A binder for this site must cover a long strip of valine, isoleucine and alanine side chains while satisfying the charges and exposed backbone along its edges. The target is a DUF1542 domain-containing protein from Lactobacillaceae, and the binder is an 82-residue miniprotein with two helices. Every structure, gain, loss and tie described here is computed rather than measured.

Target sequence: MKQEVSDAQNAANTAIDSATTDEAVNTAQEDGIKKINDIEIPSKSAVKEKATTDLNNAVDEAKKAID

Starting binder, the first incumbent: SSEEELAEASEELRQILSEGLKSAANLKIRIIRARNRLRGGDSAAKKELKKLEKALARNNKKYEKKIDKALDAIEEAEEELS

Predicted starting complex, target first:
């Protein structure tokens, strides 16, 4: 993860640095953001989703016991 | 809790990355425009261009340090969860 983030930041900064027009800068920023968003970084949503799934499984098993 | 600390550190990293790119892009646009003014005969743009080029270099160093700190915080939170 650390290497992927560093590489993405360096590539984006290099692309911004080499840009000669406003449009090229905007493209470099957008591409950099896309690459950063594609890096797998633990997030609040991922942790919450796993906890919700585990809870739902426990509820479903409890419902079977009641029937 | 360690799970909340991991989520907060990860969100902080994404915010720092986005802010750094936005700040670098804004400075670069101002550099490009200052260079164009200088080519067009606005000699006052020469001093502004030098100032902006230094600001971009400082900005990139600042965010490199912020990113390193945020990555360390994520690593520490992940170790506590393992």
């Amino acid at each position: 993860m650390k290497q992927e983030v560093s590489d993405a930041q360096n590539a984006a900064n290099t692309a911004i640095d080499s840009a000669t027009t406003d449009e090229a800068v905007n493209t470099a920023q957008e591409d950099g953001i896309k690459k950063i968003n594609d890096i797998e970084i633990p997030s609040k949503s991922a942790v919450k989703e796993k906890a919700t799934t585990d809870l739902n499984n426990a509820v479903d098993e409890a419902k079977k016991a009641i029937d | 809790s360690s799970e909340e600390e991991l989520a907060e550190a990860s969100e902080e990293l994404r915010q720092i990355l986005s802010e750094g790119l936005k700040s670098a892009a804004n400075l670069k646009i101002r550099i490009i425009r200052a260079r164009n003014r200088l080519r067009g005969g606005d000699s006052a743009a020469k001093k502004e261009l030098k100032k902006l080029e230094k600001a971009l270099a400082r900005n990139n160093k600042k965010y490199e340090k912020k990113i390193d700190k945020a990555l360390d915080a994520i690593e520490e939170a992940e170790e506590e969860l393992s």

Changes are always to the binder, and residues are the binder's unless marked as the target's.

## Trial 1

In K22P+K28A+L56M+E78D, only Lys28 starts with substantial contacts, lying against target Ile16, Asp17 and Val25 and hydrogen-bonding to that aspartate's backbone. Does predicted binding go down?

Yes, sharply, and no reliable complex emerges. Losing the lysine's contacts and putting proline in a helix may both contribute.

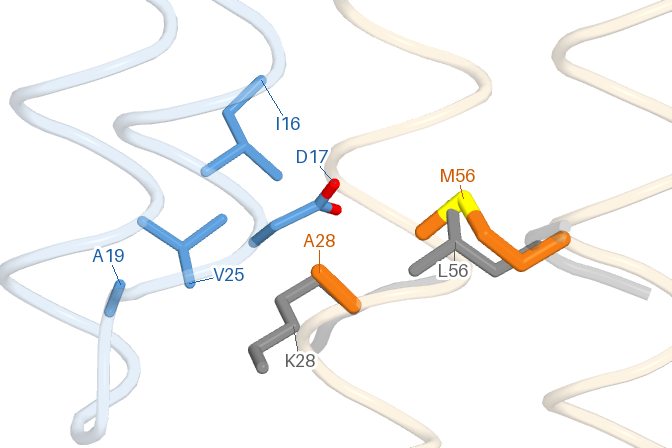
K28A+L56M, with old side chains gray, new ones orange, and target Ile16, Asp17 and Val25 blue. Throughout, dashed lines are the polar contacts of just the one model drawn; a bond that most other predictions lack is treated as absent in the text.

## Trial 2

S10E+L17M+E64A+K69A alters Ser10, hydrogen-bonded to target Pro42's backbone, and Leu17, against target Val5 and Ile36. Would swapping it in improve predicted binding?

Yes, and it becomes the incumbent. Glu10 touches target Ile41 and hydrogen-bonds to target Ser43, while Met17 keeps leucine's partners and adds target Gln9. Flexible methionine may fit better, though no change is isolated.

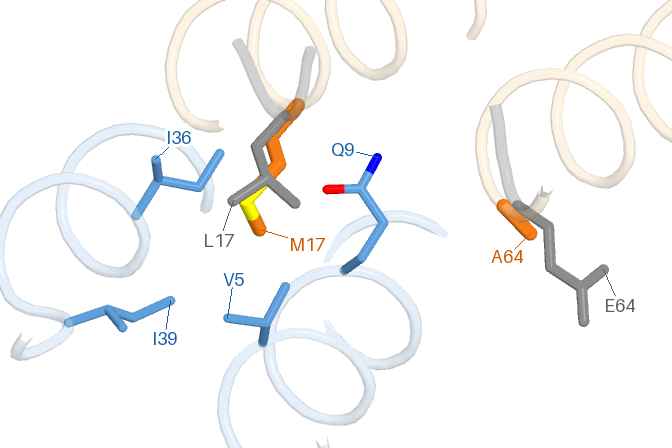
L17M+E64A beside target Val5, Gln9 and Ile36.

## Trial 3

E10S+M17K+R33A+S82D replaces Glu10 and Met17, along with Arg33, which salt-bridges target Asp22. Is this a predicted downgrade?

Yes, a large one, with no dependable placement. Burying lysine among hydrophobic residues and losing the bridge are plausible causes.

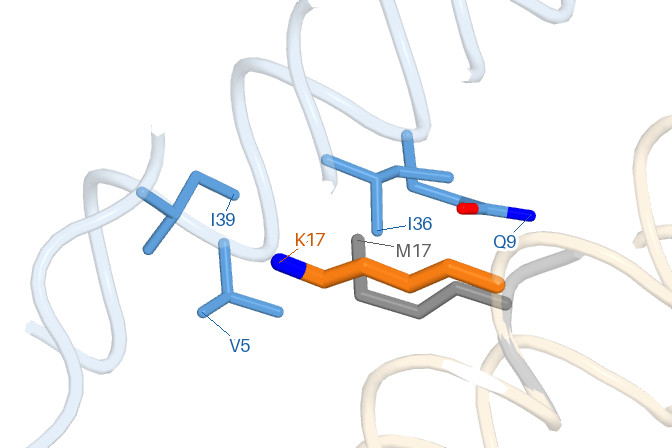
M17K, overlaid on the earlier pose, near target Val5 and Ile36.

## Trial 4

E10K+R14E+A24L+A25E includes Arg14, hydrogen-bonded to the target backbone at Ile36, Asn37 and Ile39, and alanines touching target Ile16 and Gln29. Does modelled binding fall?

Yes, steeply, and the pose becomes uncertain. Glutamate cannot donate hydrogen bonds to backbone carbonyls, and larger replacements for the alanines may crowd the interface.

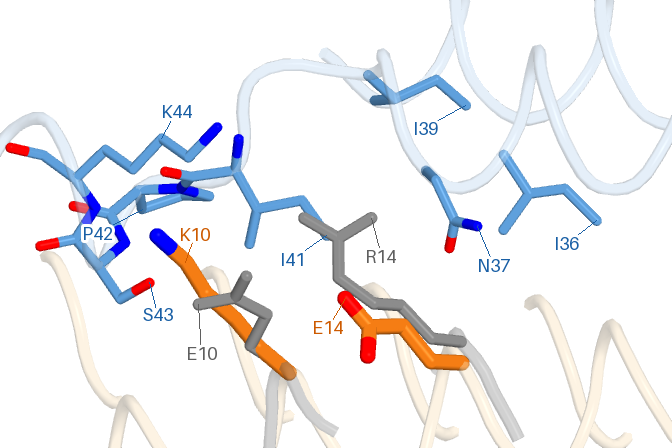
R14E+E10K, overlaid on the earlier pose, near target Ile36, Ile39 and Ile41.

## Trial 5

Before L6V+L13N+R33F+L56H, Leu6 touches target Pro42 and Ser43, Leu13 touches target Val5, and Arg33 pairs with target Asp22. Would the variant improve on the incumbent?

No, it is a predicted setback. Val6 loses contact, while Asn13 and Phe33 only graze the target, suggesting a cost in both hydrophobic cover and charge pairing.

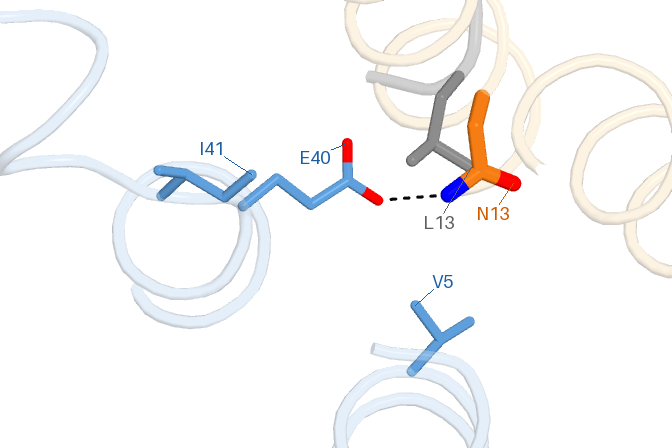
L13N beside target Val5, Glu40 and Ile41.

## Trial 6

A7G+A24L+I29V+I32Y alters Ile29, against target Asp22 and Val25, and Ile32, against target Thr20 and Thr21. Should it count as a downgrade?

Yes, a severe one in the prediction, leaving no trustworthy pose. Tyrosine may be too bulky for this target loop, and glycine may loosen the first helix.

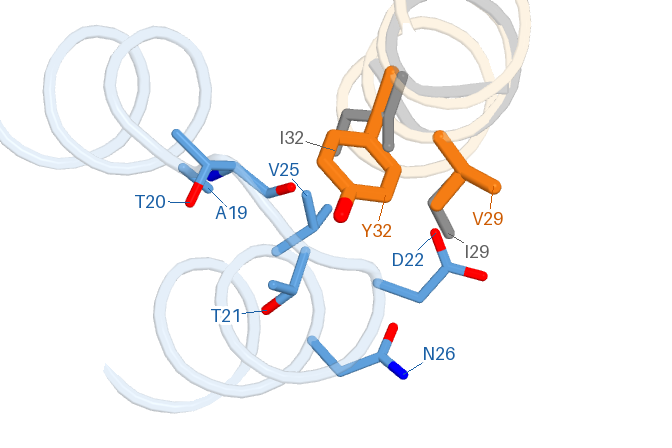
I32Y+I29V, overlaid on the earlier pose, near target Thr20, Thr21 and Val25.

## Trial 7

L21S+A25Y+K28G+N60L replaces Leu21, nestled against target Gln9, Ala12, Gly32 and Ile36, and residues touching target Gln29, Asp17 and Asn13. Does computed binding drop?

Yes, greatly, and the binder has no assured placement. Serine and glycine probably leave central surfaces uncovered.

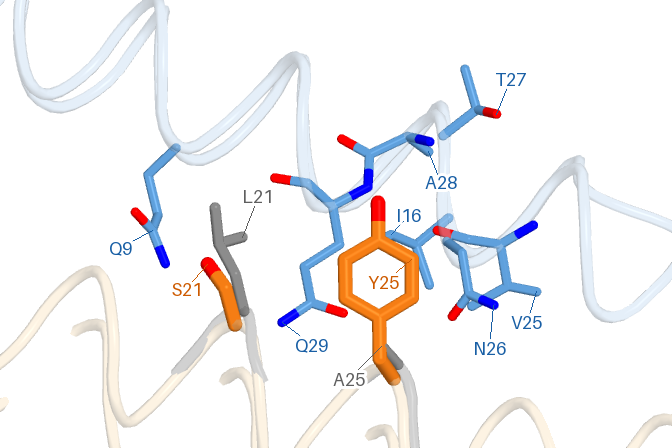
L21S+A25Y, overlaid on the earlier pose, near target Ile16 and Gln29.

## Trial 8

L13M+L21Y+I32T+L71P changes Leu21 again, along with Leu71, which covers target Met1, Lys2 and Val5. Would adopting it improve expected binding?

No, it is a major setback, without a credible complex. Proline likely distorts the second helix, and tyrosine may overfill the central site.

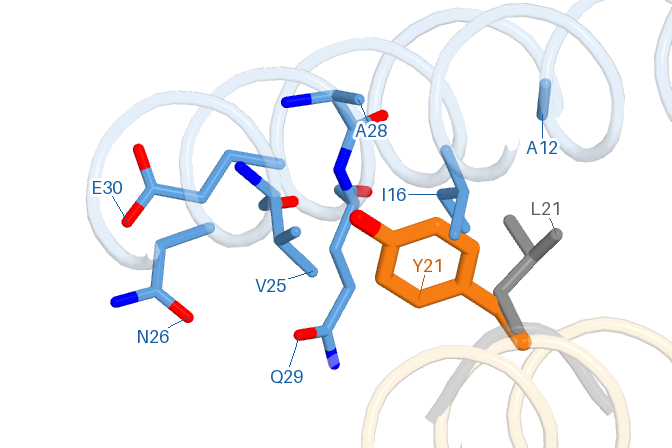
L21Y, overlaid on the earlier pose, near target Ala12, Ile16 and Gln29.

## Trial 9

S18T+E78L replaces Ser18, which skims target Ile33 and Ile36, and Glu78, resting on target Pro42. Is this a downgrade?

No, it is a predicted upgrade and the new incumbent. Thr18 settles against target Ile33, plausibly through its added methyl group, and Leu78 keeps the proline contact.

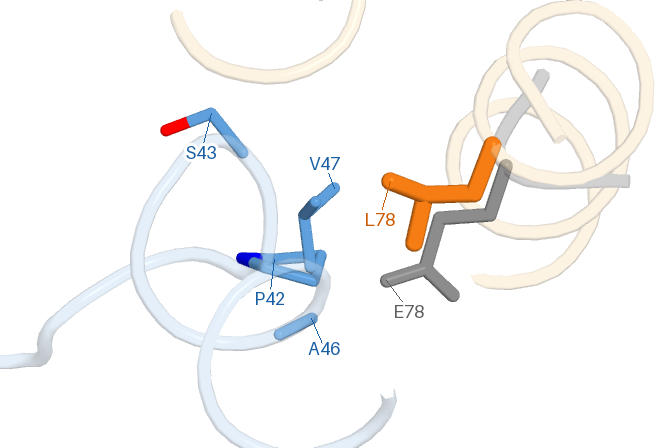
E78L beside target Pro42 and Ser43.

## Trial 10

E10S+R14M+K28V+L78F includes Arg14 and Lys28, which hydrogen-bond to the target backbone at Ile36 and Ile39, and at Asp17, respectively. Does predicted binding go down?

Yes, far down. Met14 and Val28 still make nonpolar contacts, but those hydrogen bonds and a salt bridge to target Asp17 vanish. Packing alone seems a poor substitute.

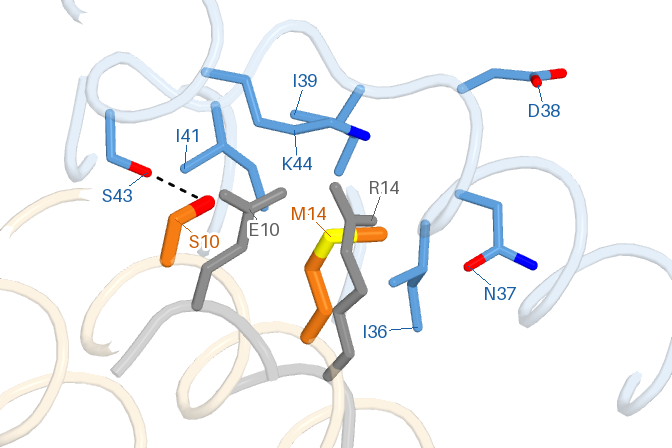
R14M+E10S beside target Ile36, Ile41 and Ser43.

## Trial 11

A70L+L78E alters Ala70, which has no lasting contact, and Leu78, on target Pro42. Would this swap improve modelled binding?

No, it is a lateral move, and the incumbent stays. Leu70 finds no partner, and Glu78 brushes target Met1 and Pro42. Restoring glutamate apparently costs little, hinting that Thr18 matters more in trial 9.

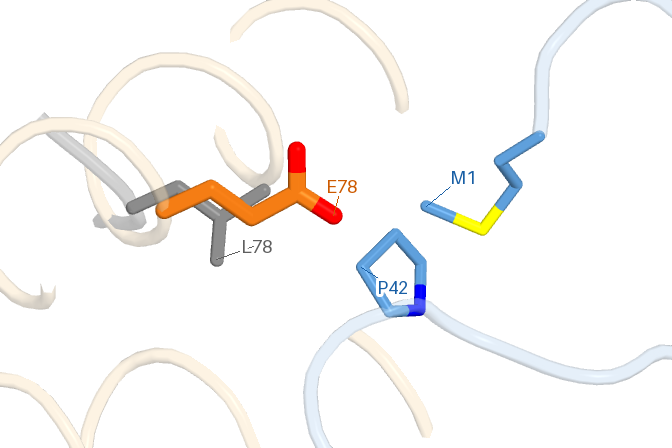
L78E near target Met1 and Pro42, with the old binder overlaid on the new pose.

## Trial 12

T18G+I29L+I74F+E75N includes Thr18, on target Ile33, and Glu75, salt-bridged to target Lys2. Should it be considered a predicted downgrade?

Yes. Phe74 gains firmer contacts, including target Ile41 and Pro42, but Gly18 leaves target Ile33 and Asn75 loses the bridge. Those losses probably outweigh the added packing.

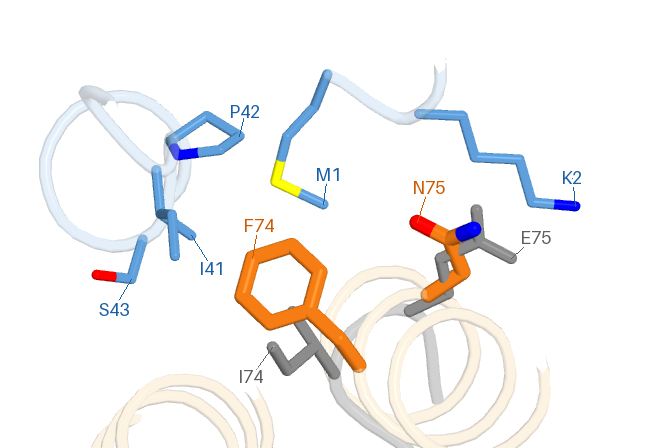
I74F+E75N beside target Met1, Lys2 and Pro42.

## Trial 13

In A7E+R14K+I74V+L81A, the outgoing Arg14 bonds to the target backbone at Ile36 and Ile39, and Ile74 grazes target Met1 and Ile41. Does computed binding fall?

No, it rises, and this becomes the incumbent. Lys14 bonds to the target backbone at Asn37 and Ile39, and Val74 rests on target Met1. Lysine apparently preserves the donor role, though credit cannot go to one change.

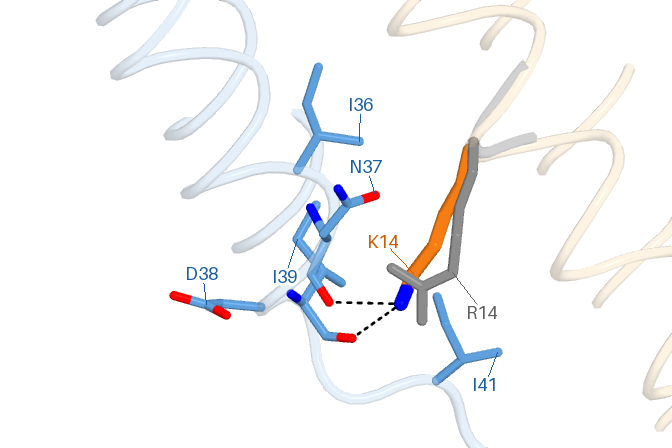
R14K beside target Ile36, Asn37 and Ile39.

## Trial 14

L21F+K28S+L71E+D72S replaces Leu21, now against target Ile16, Gln29, Gly32 and Ile33, and Lys28, bonded to target Asp17's backbone. Would switching improve predicted binding?

No, it is a large setback. Phe21 shifts toward target Ala12 and Ile36, and Ser28 reaches only target Val25. Glu71 keeps leucine's neighbours, but its charge may sit poorly beside target Val5.

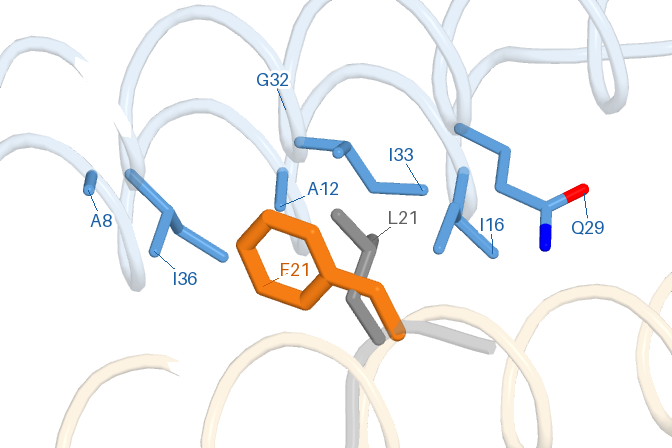
L21F beside target Ala12, Gly32 and Ile36.

## Trial 15

Before E10R+M17F+I32A+A64W, Met17 touches target Val5, Ile36 and Ile39, and Ile32 covers target Thr20 and Thr21. Is the variant a modelled downgrade?

Yes, a deep one, with its placement unresolved. Two aromatic side chains may crowd target Gln9, while Ala32 probably uncovers the threonines.

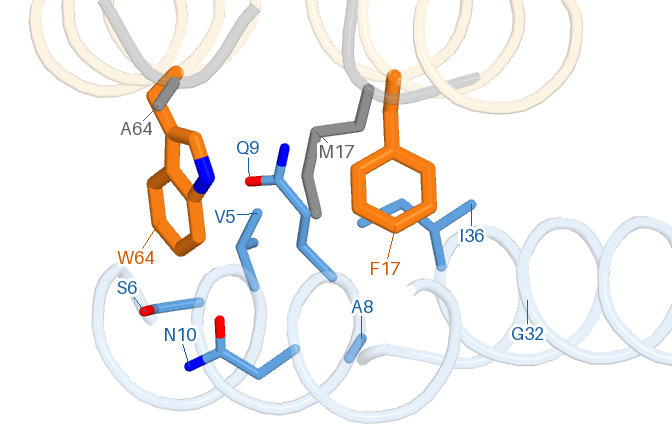
M17F+A64W near target Val5, Gln9 and Ile36.

## Trial 16

E10P+M17F+K22R+L78F changes Met17 again, plus residues touching target Ile41, Ile33 and Pro42. Does expected binding decline?

Yes, it declines. Phe17 finds room against target Val5, Ala8, Gln9 and Ile36, but Lys14 loses its backbone hydrogen bonds, perhaps because proline disturbs the preceding helical turn.

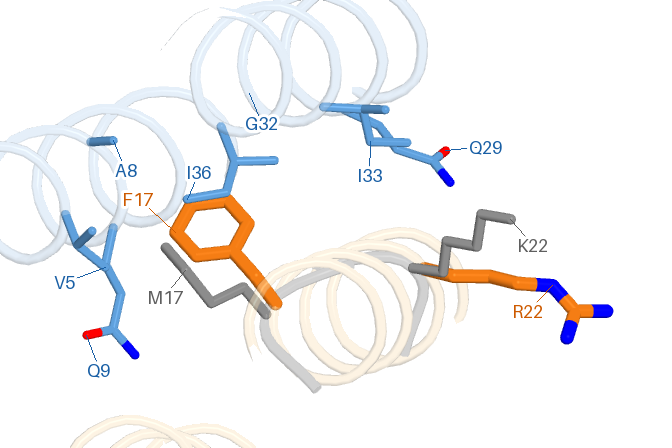
M17F+K22R beside target Val5, Gln29 and Ile36.

## Trial 17

M17K+T18S alters neighbours that together cover target Val5, Ile33, Ile36 and Ile39. Would it improve on the incumbent?

No, it is a severe predicted setback, with no convincing complex. As in trial 3, lysine facing hydrophobic residues is the likely cause, although Thr18's methyl group also goes.

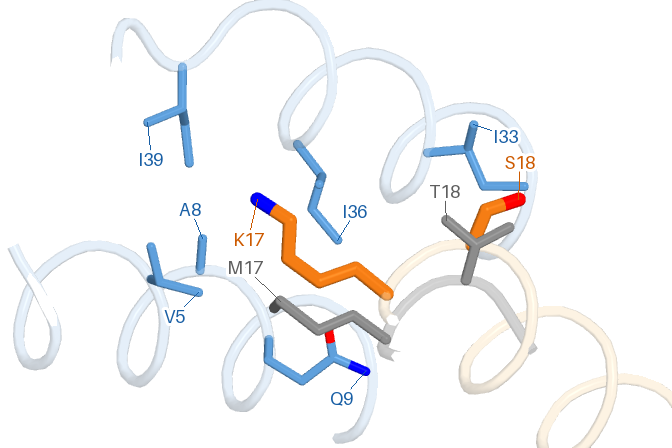
M17K+T18S near target Val5, Ile33 and Ile36.

## Trial 18

K22F+I29V+I32T+L71S includes Ile32, on target Thr20 and Thr21, and Leu71, on target Met1, Lys2 and Val5. Is it a computed downgrade?

Yes, a large one. Thr32 merely skims its loop, and Ser71 retains only target Lys2. Smaller polar side chains seem to give too little cover at both ends.

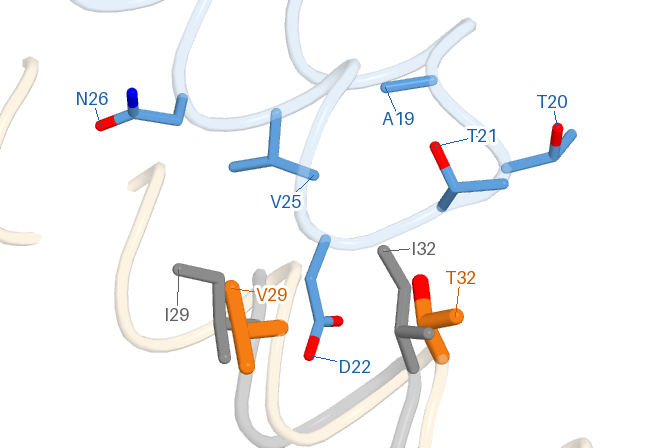
I32T+I29V beside target Thr20, Thr21 and Val25.

## What the target wants

The best design comes from trial 13 and is predicted to bind far better than the start. It carries A7E+S10E+R14K+L17M+S18T+E64A+K69A+I74V+E78L+L81A.

Final sequence: SSEEELEEAEEELKQIMTEGLKSAANLKIRIIRARNRLRGGDSAAKKELKKLEKALARNNKKYAKKIDAALDAVEEALEEAS

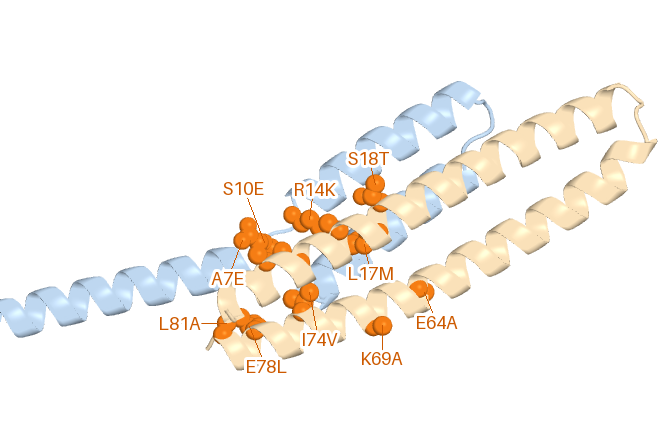
The final complex, with the target pale blue, the binder pale orange, and side chains differing from the start as orange spheres.

The predictions favor a hydrophobic centre on the first helix, with Met17, Thr18 and Leu21 covering target Val5, Ile16, Ile33 and Ile36. On either side, they favor long hydrogen-bond donors that reach the target backbone: lysine or arginine at position 14, and lysine at 28. At the ends, they favor aliphatic Ile32 and Leu71, alongside salt bridges from Arg33 to target Asp22 and from Glu75 to target Lys2.

They disfavor lysine at 17, serine or aromatics at 21, shortened side chains at 28 and 32, and proline within either helix. Because the changes come in groups, each of these preferences remains an inference.